Antibody substitutions against a DUF7683 domain-containing protein

The target is a DUF7683 domain-containing protein from Propionibacteriales.

Target sequence: MRVKREIAAYGEDDEFVFAQEFPEEKISELRPLFDYGDDDELYAGAYEVTDDIRDRVAAILGIELKPDLSYYVEASEAAD

Starting antibody Fv, numbered sequentially along each chain: VH: QVQLVESGPALVKPTQTLTLTCSFSGFFLSNLRIKVSWIRQPPGKALEWLALIGHLDKKTYSSSLKTRLTISKDTSKSQVVLTMTNMDPVDTATYYCARTESLSPNTGDALVLWGRGTLVTVSS VL: QPVLTQPPSASGTPGQRVTISCSGSSSNIGDNPVSWYQQVPGTAPKLLIYGNSERASGVPDRFSGSKSATSASLAISGLQSEDEADYYCAAYLGSGSKEFVFGGGTKLTVL

Backbone model:
């Protein structure tokens, strides 16, 4: 089983808008920004990109985060 | 490889509260876009959708049963829990949990992977 | 009291084409994609068709779905004995209440 890493965007009414896959190796850079407890691989939860870390997450992932969307770092099963 | 397993089977008395747990194996319930529904089927009768817990824990209930149902998700345990209050013999059914997903853009959600089902019997 | 109307039964002989209808309204089938489920007696349902006409993984191409206005149809060509099962249509009301609604089911007998 392969794990896909995505940053996911949500809009009004918590409606999913889009997601963008990012490389697994970015997890080591993202991990310190989140309160992950025992989930050091960031598998079990969806991790909210709060305002205080938004710029750092954007820089790590090389993407622009739109100010009116909520973003989460998510993991899922990948198709083979 | 991915499996959903309902708790049970259960025998409850009229007026009691039913609690069912849907446990996931073989994948992560960490993606808040993964939705889970509960569906029931009385013996010899049609499928009836009960509830959905969706992205960001958004919850939707069958409008006819809304006052009796509560759904919740515990991603750390890979579990979804349904409670149904004030059980009655007409609620005797097989209860299923199912992964709900939009498989392609503009195709809407479908019940893409079903558990094996669990029999709930309500009798005095 | 299912929201969507299906014939309670259908039948055919091996090799034939059979169709199962699913009737609704503008607010369910009209505005929302339809999915179809197969339930072999004693087992859980499994997804056959989603998005009106898309086959789920592993579903043979002799199963097809279509929608016109407020009605949907499941067609099974080259009917085989293992196709004997109950078939349910459903719609996810994503444009409105975000509920699933089901048809009453159709028992398909292969003669």

All structures and binding effects described here come from computation rather than measurement.

The first trial puts tyrosine in place of heavy-chain Arg33, in CDR-H1. After this substitution, the binder is predicted to lose affinity relative to the starting design. Neither version settles into a reliable position on the target, so contacts cannot explain the loss. Chemically, a flexible, positively charged side chain gives way to a neutral aromatic one, and the charge may matter against so acidic a target. The starting design remains the template, the best design so far, on which each new trial is built.

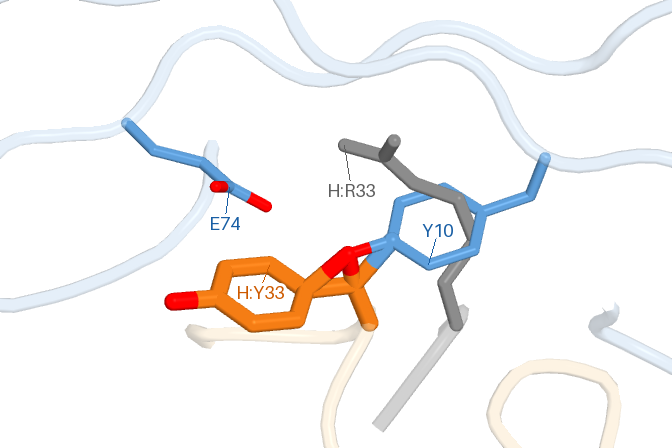
Tyrosine in place of heavy-chain Arg33 near the target's Tyr10 and Glu74, with the old binder laid onto the new pose, the old side chain gray, the new one orange and target residues blue. Dashes in these pictures mark polar contacts in a single prediction; a bond that most other predictions lack is treated as absent in the text.

The next trial places lysine at heavy-chain Arg99, in CDR-H3. The modeled complex suggests that this leaves binding about where it is in the template. Lysine keeps the positive charge but makes no consistent contact with the target, and the template's placement is too uncertain for comparison. Arg99 stays.

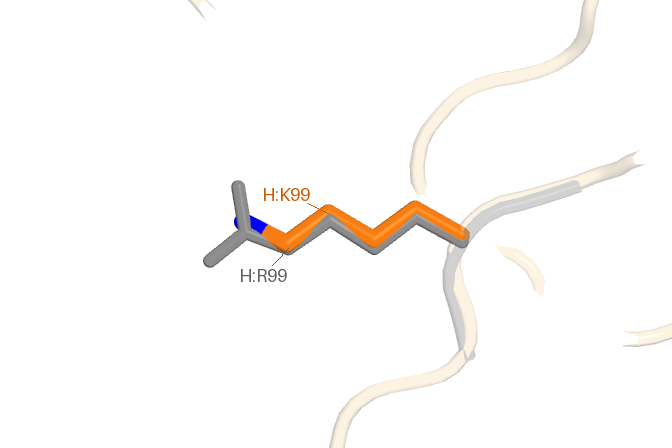
Lysine in place of heavy-chain Arg99, with the old binder laid onto the new pose and no target residue near enough to draw.

With serine in place of that same heavy-chain Arg99, the binder is predicted to bind much as before. Serine removes both the charge and most of the side chain's length, and the binder still has no dependable placement. A tie between two poorly placed designs says little about what the position could do in a well-formed interface. The template is unchanged.

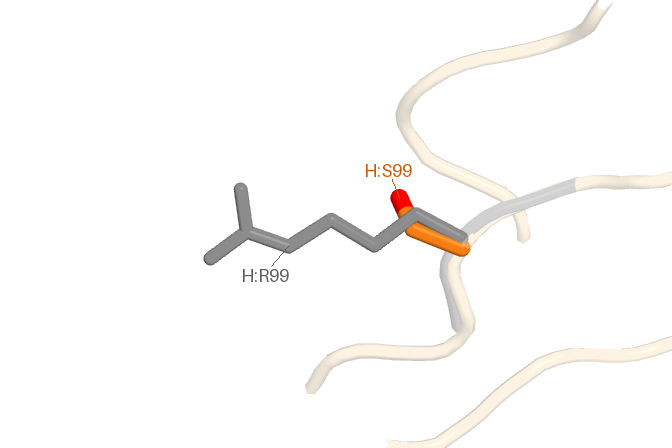
Serine in place of heavy-chain Arg99, with the old binder laid onto the new pose and no target residue within drawing range.

Two substitutions now come together: glutamine in place of heavy-chain Leu56, in CDR-H2, and valine in place of heavy-chain Ser104, in CDR-H3. The binder bearing both is predicted to outperform the template. The earlier design offers no trustworthy contacts to compare, but in the new model Val104 grazes the target's Phe16, while Gln56 finds no regular partner. A small hydrophobic side chain is a reasonable neighbor for an aromatic ring, although this trial cannot divide the credit. Both substitutions enter the template.

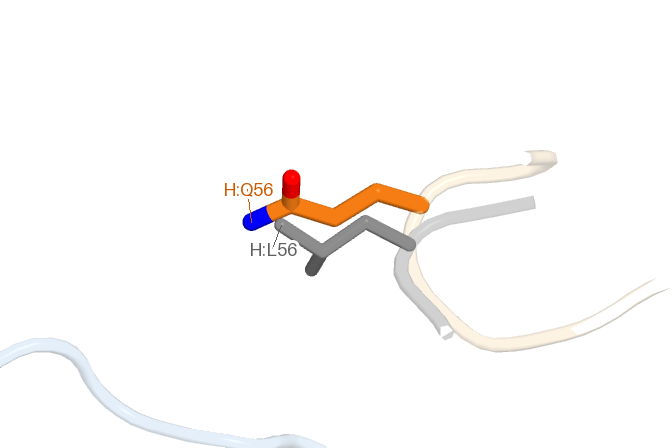
Glutamine in place of heavy-chain Leu56, with the old binder laid onto the new pose and no target residue close enough to show.

For binding to the target, threonine in place of heavy-chain Asn31 is predicted to be beneficial. Both versions of this CDR-H1 residue rest against the target's Glu74, and elsewhere heavy-chain Phe28 loses its contact with the target's Tyr43, so the contacts do not account for the gain. Threonine is similarly small and polar but branches close to the backbone, which may help hold the loop in a suitable shape. Thr31 is carried forward.

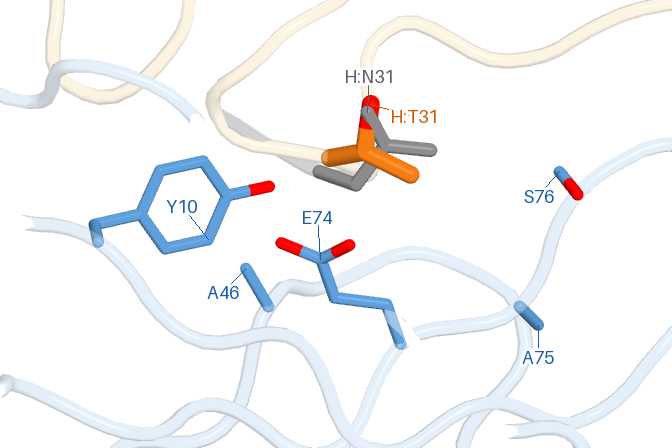
Threonine in place of heavy-chain Asn31, among the target's Tyr10, Ala46, Glu74, Ala75 and Ser76.

Within the binder, putting leucine back in place of heavy-chain Gln56 increases the predicted affinity. Where glutamine has no lasting contact, leucine lightly touches the target's Asp14 and Tyr72. The likely advantage is a nonpolar side chain beside the tyrosine ring. This result also suggests that the earlier pair owed its gain to Val104, though valine is never tested alone. The template now has Thr31, Val104 and the original Leu56 in its heavy chain.

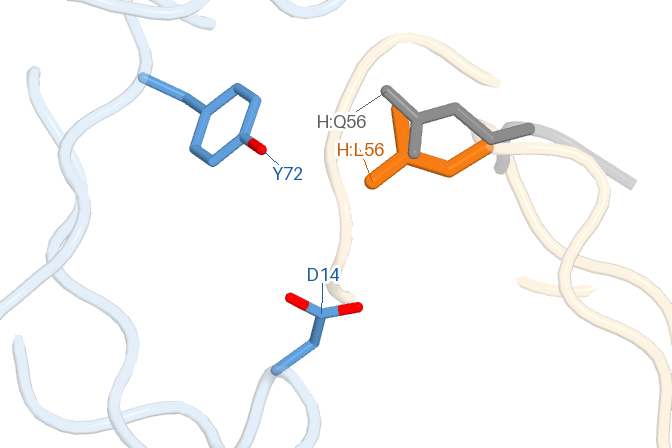
Leucine in place of heavy-chain Gln56, beside the target's Asp14 and Tyr72.

After lysine is put in place of heavy-chain Pro105, in CDR-H3, the binder shows a large predicted loss in affinity relative to the template. Proline sits against the target's Phe16 and Val17, two hydrophobic strand residues. Lysine only brushes Val17, and heavy-chain Leu32 also loses contact with the target's Asp14. Proline probably supplies both a compact nonpolar surface and a restrained loop backbone, and a long, charged side chain offers neither. Pro105 is kept.

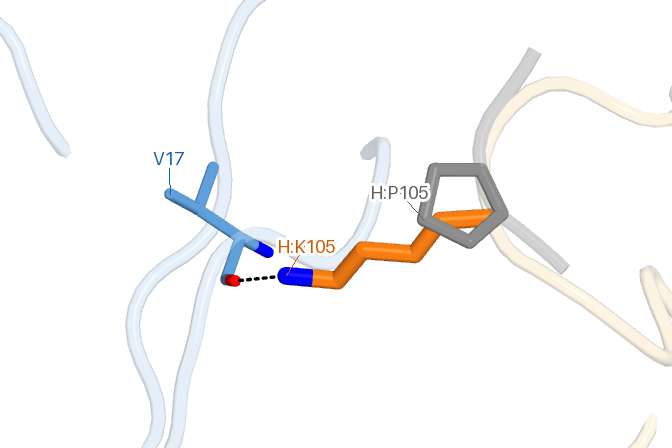
Lysine in place of heavy-chain Pro105 near the target's Val17, with the old binder laid onto the new pose.

The next trial puts phenylalanine in place of heavy-chain Thr31. The modeled complex suggests that this greatly loosens binding. Threonine lies against the target's Glu74, whereas phenylalanine holds no stable contact and the binder shifts. Heavy-chain Ser30 now touches and hydrogen bonds to Glu74, and heavy-chain Leu32 reaches the target's Ala46. In exchange, Ser30 leaves the target's Ala44 and Gly45, and heavy-chain Phe28 leaves the target's Met1. The ring seems too bulky for a site that accommodates asparagine and threonine, and the new contacts evidently do not compensate. The template keeps Thr31.

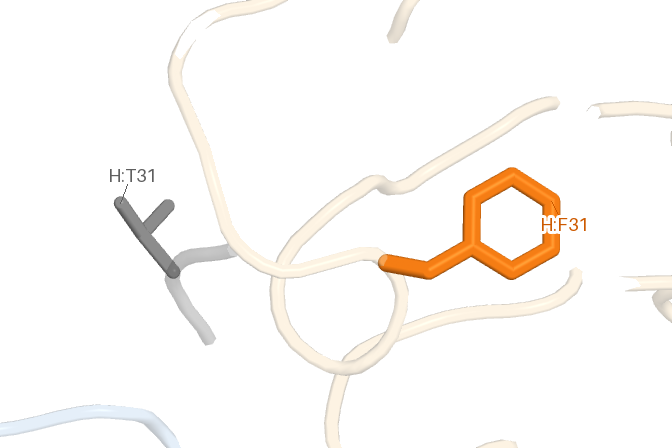
Phenylalanine in place of heavy-chain Thr31, with the old binder laid onto the new pose and no target residue near enough to draw.

Given histidine in place of heavy-chain Phe27, in CDR-H1, and tyrosine in place of heavy-chain Pro105, the binder is predicted to bind far less readily. Phe27 only skims the target's Glu77, while His27 rests on the target's Ala79. Tyr105 keeps proline's contact with the target's Val17 but loses Phe16.

The binder also shifts. Heavy-chain Leu29 and Leu32 gain contacts with the target's Ser76 and Glu74 respectively, and heavy-chain Lys35 forms a salt bridge with the target's Glu15. Heavy-chain Phe28 and Ser30 again give up the target's Met1, Ala44 and Gly45. Neither substitution can be blamed alone, though the loss of the Phe16 contact echoes the lysine trial. Both are discarded.

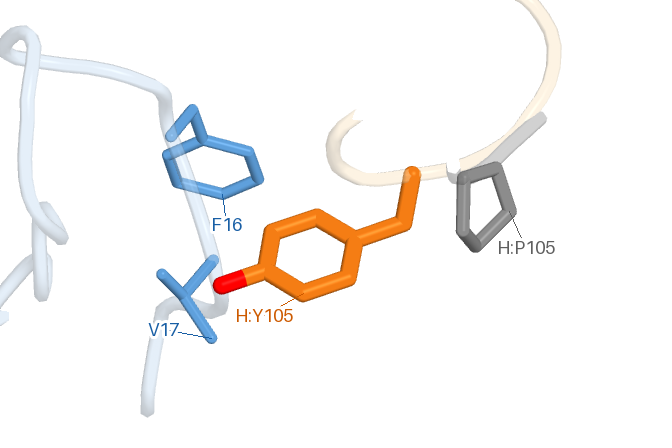
Tyrosine in place of heavy-chain Pro105 near the target's Phe16 and Val17, with the old binder laid onto the new pose.

The binder bearing glutamate in place of light-chain Lys98, in CDR-L3, is predicted to underperform the template. Lysine makes a glancing contact with the target's Asp13, and glutamate does not maintain it. The target's Asp13, Asp14 and Glu15 form an acidic run, so reversing the charge plausibly turns attraction into repulsion. Lys98 stays.

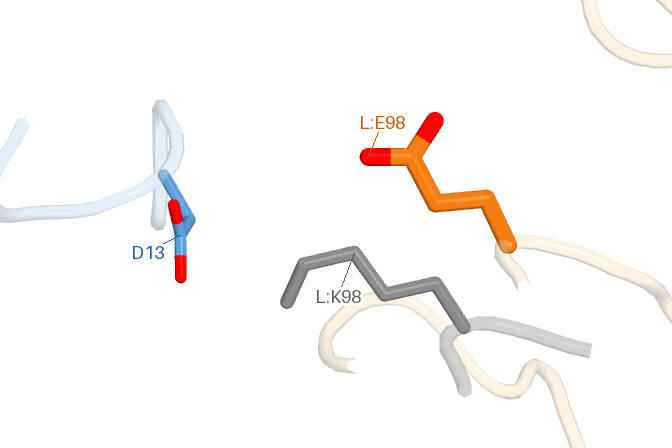
Glutamate in place of light-chain Lys98, near the target's Asp13.

Taken together, valine in place of heavy-chain His55, in CDR-H2, and leucine in place of light-chain Tyr92, in CDR-L3, are predicted to be strongly detrimental. In the template, His55 lies against the target's Gly45 and Ala46 and hydrogen bonds to the backbone of Ala46, while Tyr92 has no persistent target contact. The variant cannot be placed reliably, so there are no new contacts to read, and this trial alone cannot tell which substitution is responsible. The pair is not adopted.

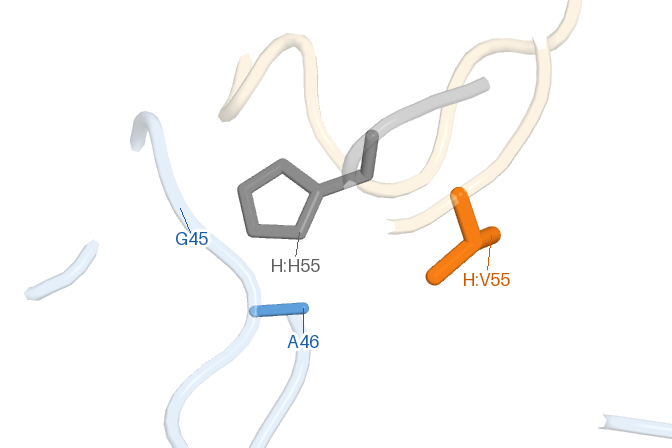
Valine in place of heavy-chain His55 near the target's Gly45 and Ala46, with the variant laid onto the earlier design's pose.

Isoleucine in place of heavy-chain Leu32, in CDR-H1, sharply decreases the binder's predicted affinity. Leucine nestles against the target's Tyr10, Asp14 and Tyr72, and its backbone hydrogen bonds to the target's Glu74. With isoleucine, the model no longer finds a dependable binding position. The two side chains are equal in size and similarly hydrophobic, so shape is the likely issue: isoleucine branches nearer the backbone, which may spoil the fit or disturb the hydrogen bond. Leu32 is retained.

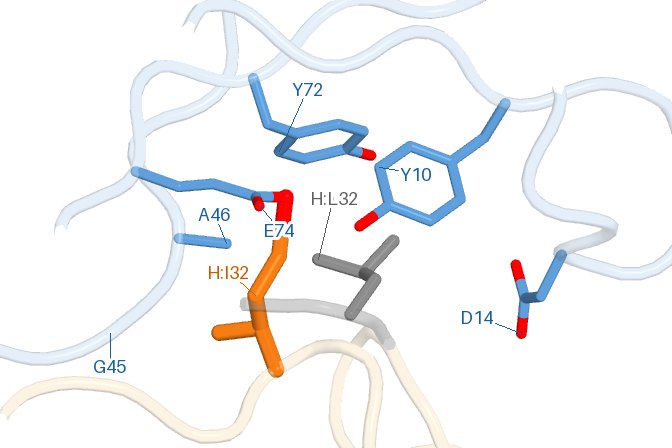
Isoleucine in place of heavy-chain Leu32, with the target's Tyr10, Asp14, Gly45, Ala46, Tyr72 and Glu74.

After glycine is put in place of heavy-chain Leu32, the binder is expected to suffer a large loss in affinity, and its placement is again uncertain. Glycine has no side chain to set against the target's Tyr10 and Tyr72, and it makes the loop more flexible. Read alongside isoleucine, this suggests that the site needs both leucine's bulk and its particular shape. The template is unchanged.

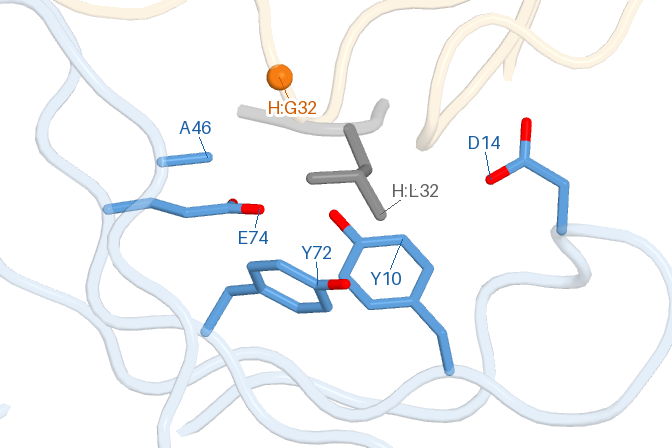
Glycine in place of heavy-chain Leu32, with the target's Tyr10, Asp14, Ala46, Tyr72 and Glu74.

The next trial tests valine in place of heavy-chain His55 on its own. The modeled complex suggests that it tightens binding relative to the template. Valine gives up histidine's hydrogen bond to the backbone of the target's Ala46 but stays against Gly45 and Ala46, and neighboring heavy-chain Leu56 now sits firmly against the target's Tyr72. A compact nonpolar side chain may suit these small loop residues and let its neighbor settle closer. Val55 joins the template.

The earlier paired loss therefore points to leucine in place of light-chain Tyr92, at least in combination with Val55. That tyrosine may support the binding loops without touching the target.

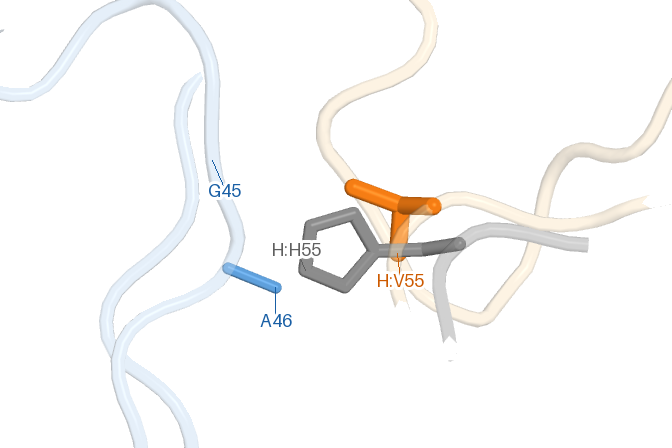
Valine in place of heavy-chain His55, beside the target's Gly45 and Ala46.

With isoleucine in place of heavy-chain Pro105, the binder is predicted to bind much less readily. Proline's contacts with the target's Phe16 and Val17 give way to a model with no reliable placement. Since isoleucine is hydrophobic too, nonpolar character appears insufficient. Proline's compact ring and backbone restraint would explain why it fares better than every replacement tried. Pro105 stays.

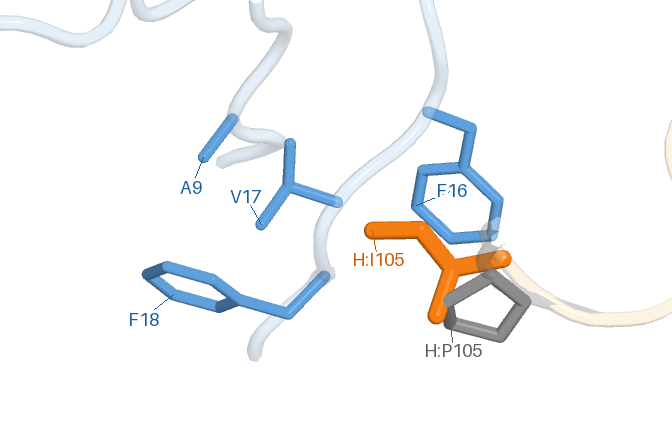
Isoleucine in place of heavy-chain Pro105 near the target's Ala9, Phe16, Val17 and Phe18, with the variant laid onto the earlier design's pose.

The best design overall carries three heavy-chain substitutions: threonine in place of Asn31, valine in place of His55 and valine in place of Ser104. It is predicted to bind far better than the starting design, and its interface is modeled with confidence.

Final sequence: VH: QVQLVESGPALVKPTQTLTLTCSFSGFFLSTLRIKVSWIRQPPGKALEWLALIGVLDKKTYSSSLKTRLTISKDTSKSQVVLTMTNMDPVDTATYYCARTESLVPNTGDALVLWGRGTLVTVSS VL: QPVLTQPPSASGTPGQRVTISCSGSSSNIGDNPVSWYQQVPGTAPKLLIYGNSERASGVPDRFSGSKSATSASLAISGLQSEDEADYYCAAYLGSGSKEFVFGGGTKLTVL

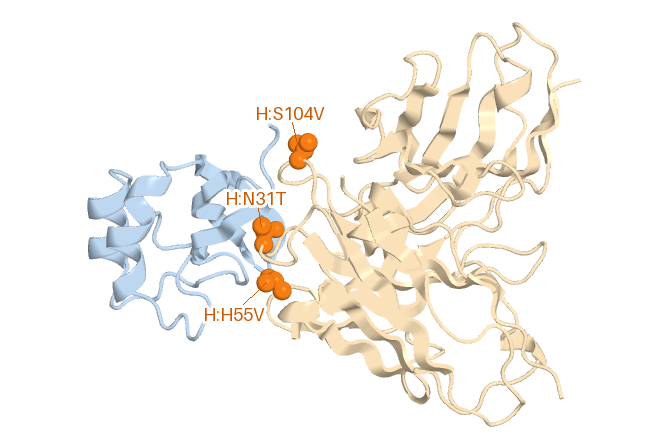
The whole final complex, with the target pale blue, the binder pale orange and the side chains that differ from the start as orange spheres.

The predictions favor an interface led by CDR-H1. Heavy-chain Leu32 fits against the target's Tyr10, Asp14 and Tyr72, and the small heavy-chain Thr31 lies against the target's Glu74. Heavy-chain Ser30 meets the target's Ala44 and Gly45 and hydrogen bonds to the backbone of Ala75, while heavy-chain Phe28 covers the target's Met1. Around this core, nonpolar side chains of modest size are favored: heavy-chain Val55 on the target's Gly45 and Ala46, Leu56 on the target's Tyr72, and Pro105 on the target's Phe16 and Val17. Heavy-chain Val104 is worth keeping, though it has no firm contact in the final model.

The models also favor positive charge facing the target's acidic residues. Heavy-chain Arg33 forms salt bridges with the target's Glu6 and Glu74, hydrogen bonds to its Tyr10 and lies against Tyr10 and Phe16, which may explain the predicted cost of tyrosine there. Light-chain Lys98 hydrogen bonds to the backbone of the target's Asp13. Heavy-chain Lys58 and Arg99 pair with the target's Asp14 and Glu77 respectively, although the value of those two bridges is untested in this interface.

In the heavy chain, the predictions argue against a bulky ring at position 31, changes to the shape of Leu32, loss of Arg33, glutamine at 56 and replacement of Pro105. In the light chain, they argue against a negative charge at 98 and, less directly, against leucine in place of Tyr92.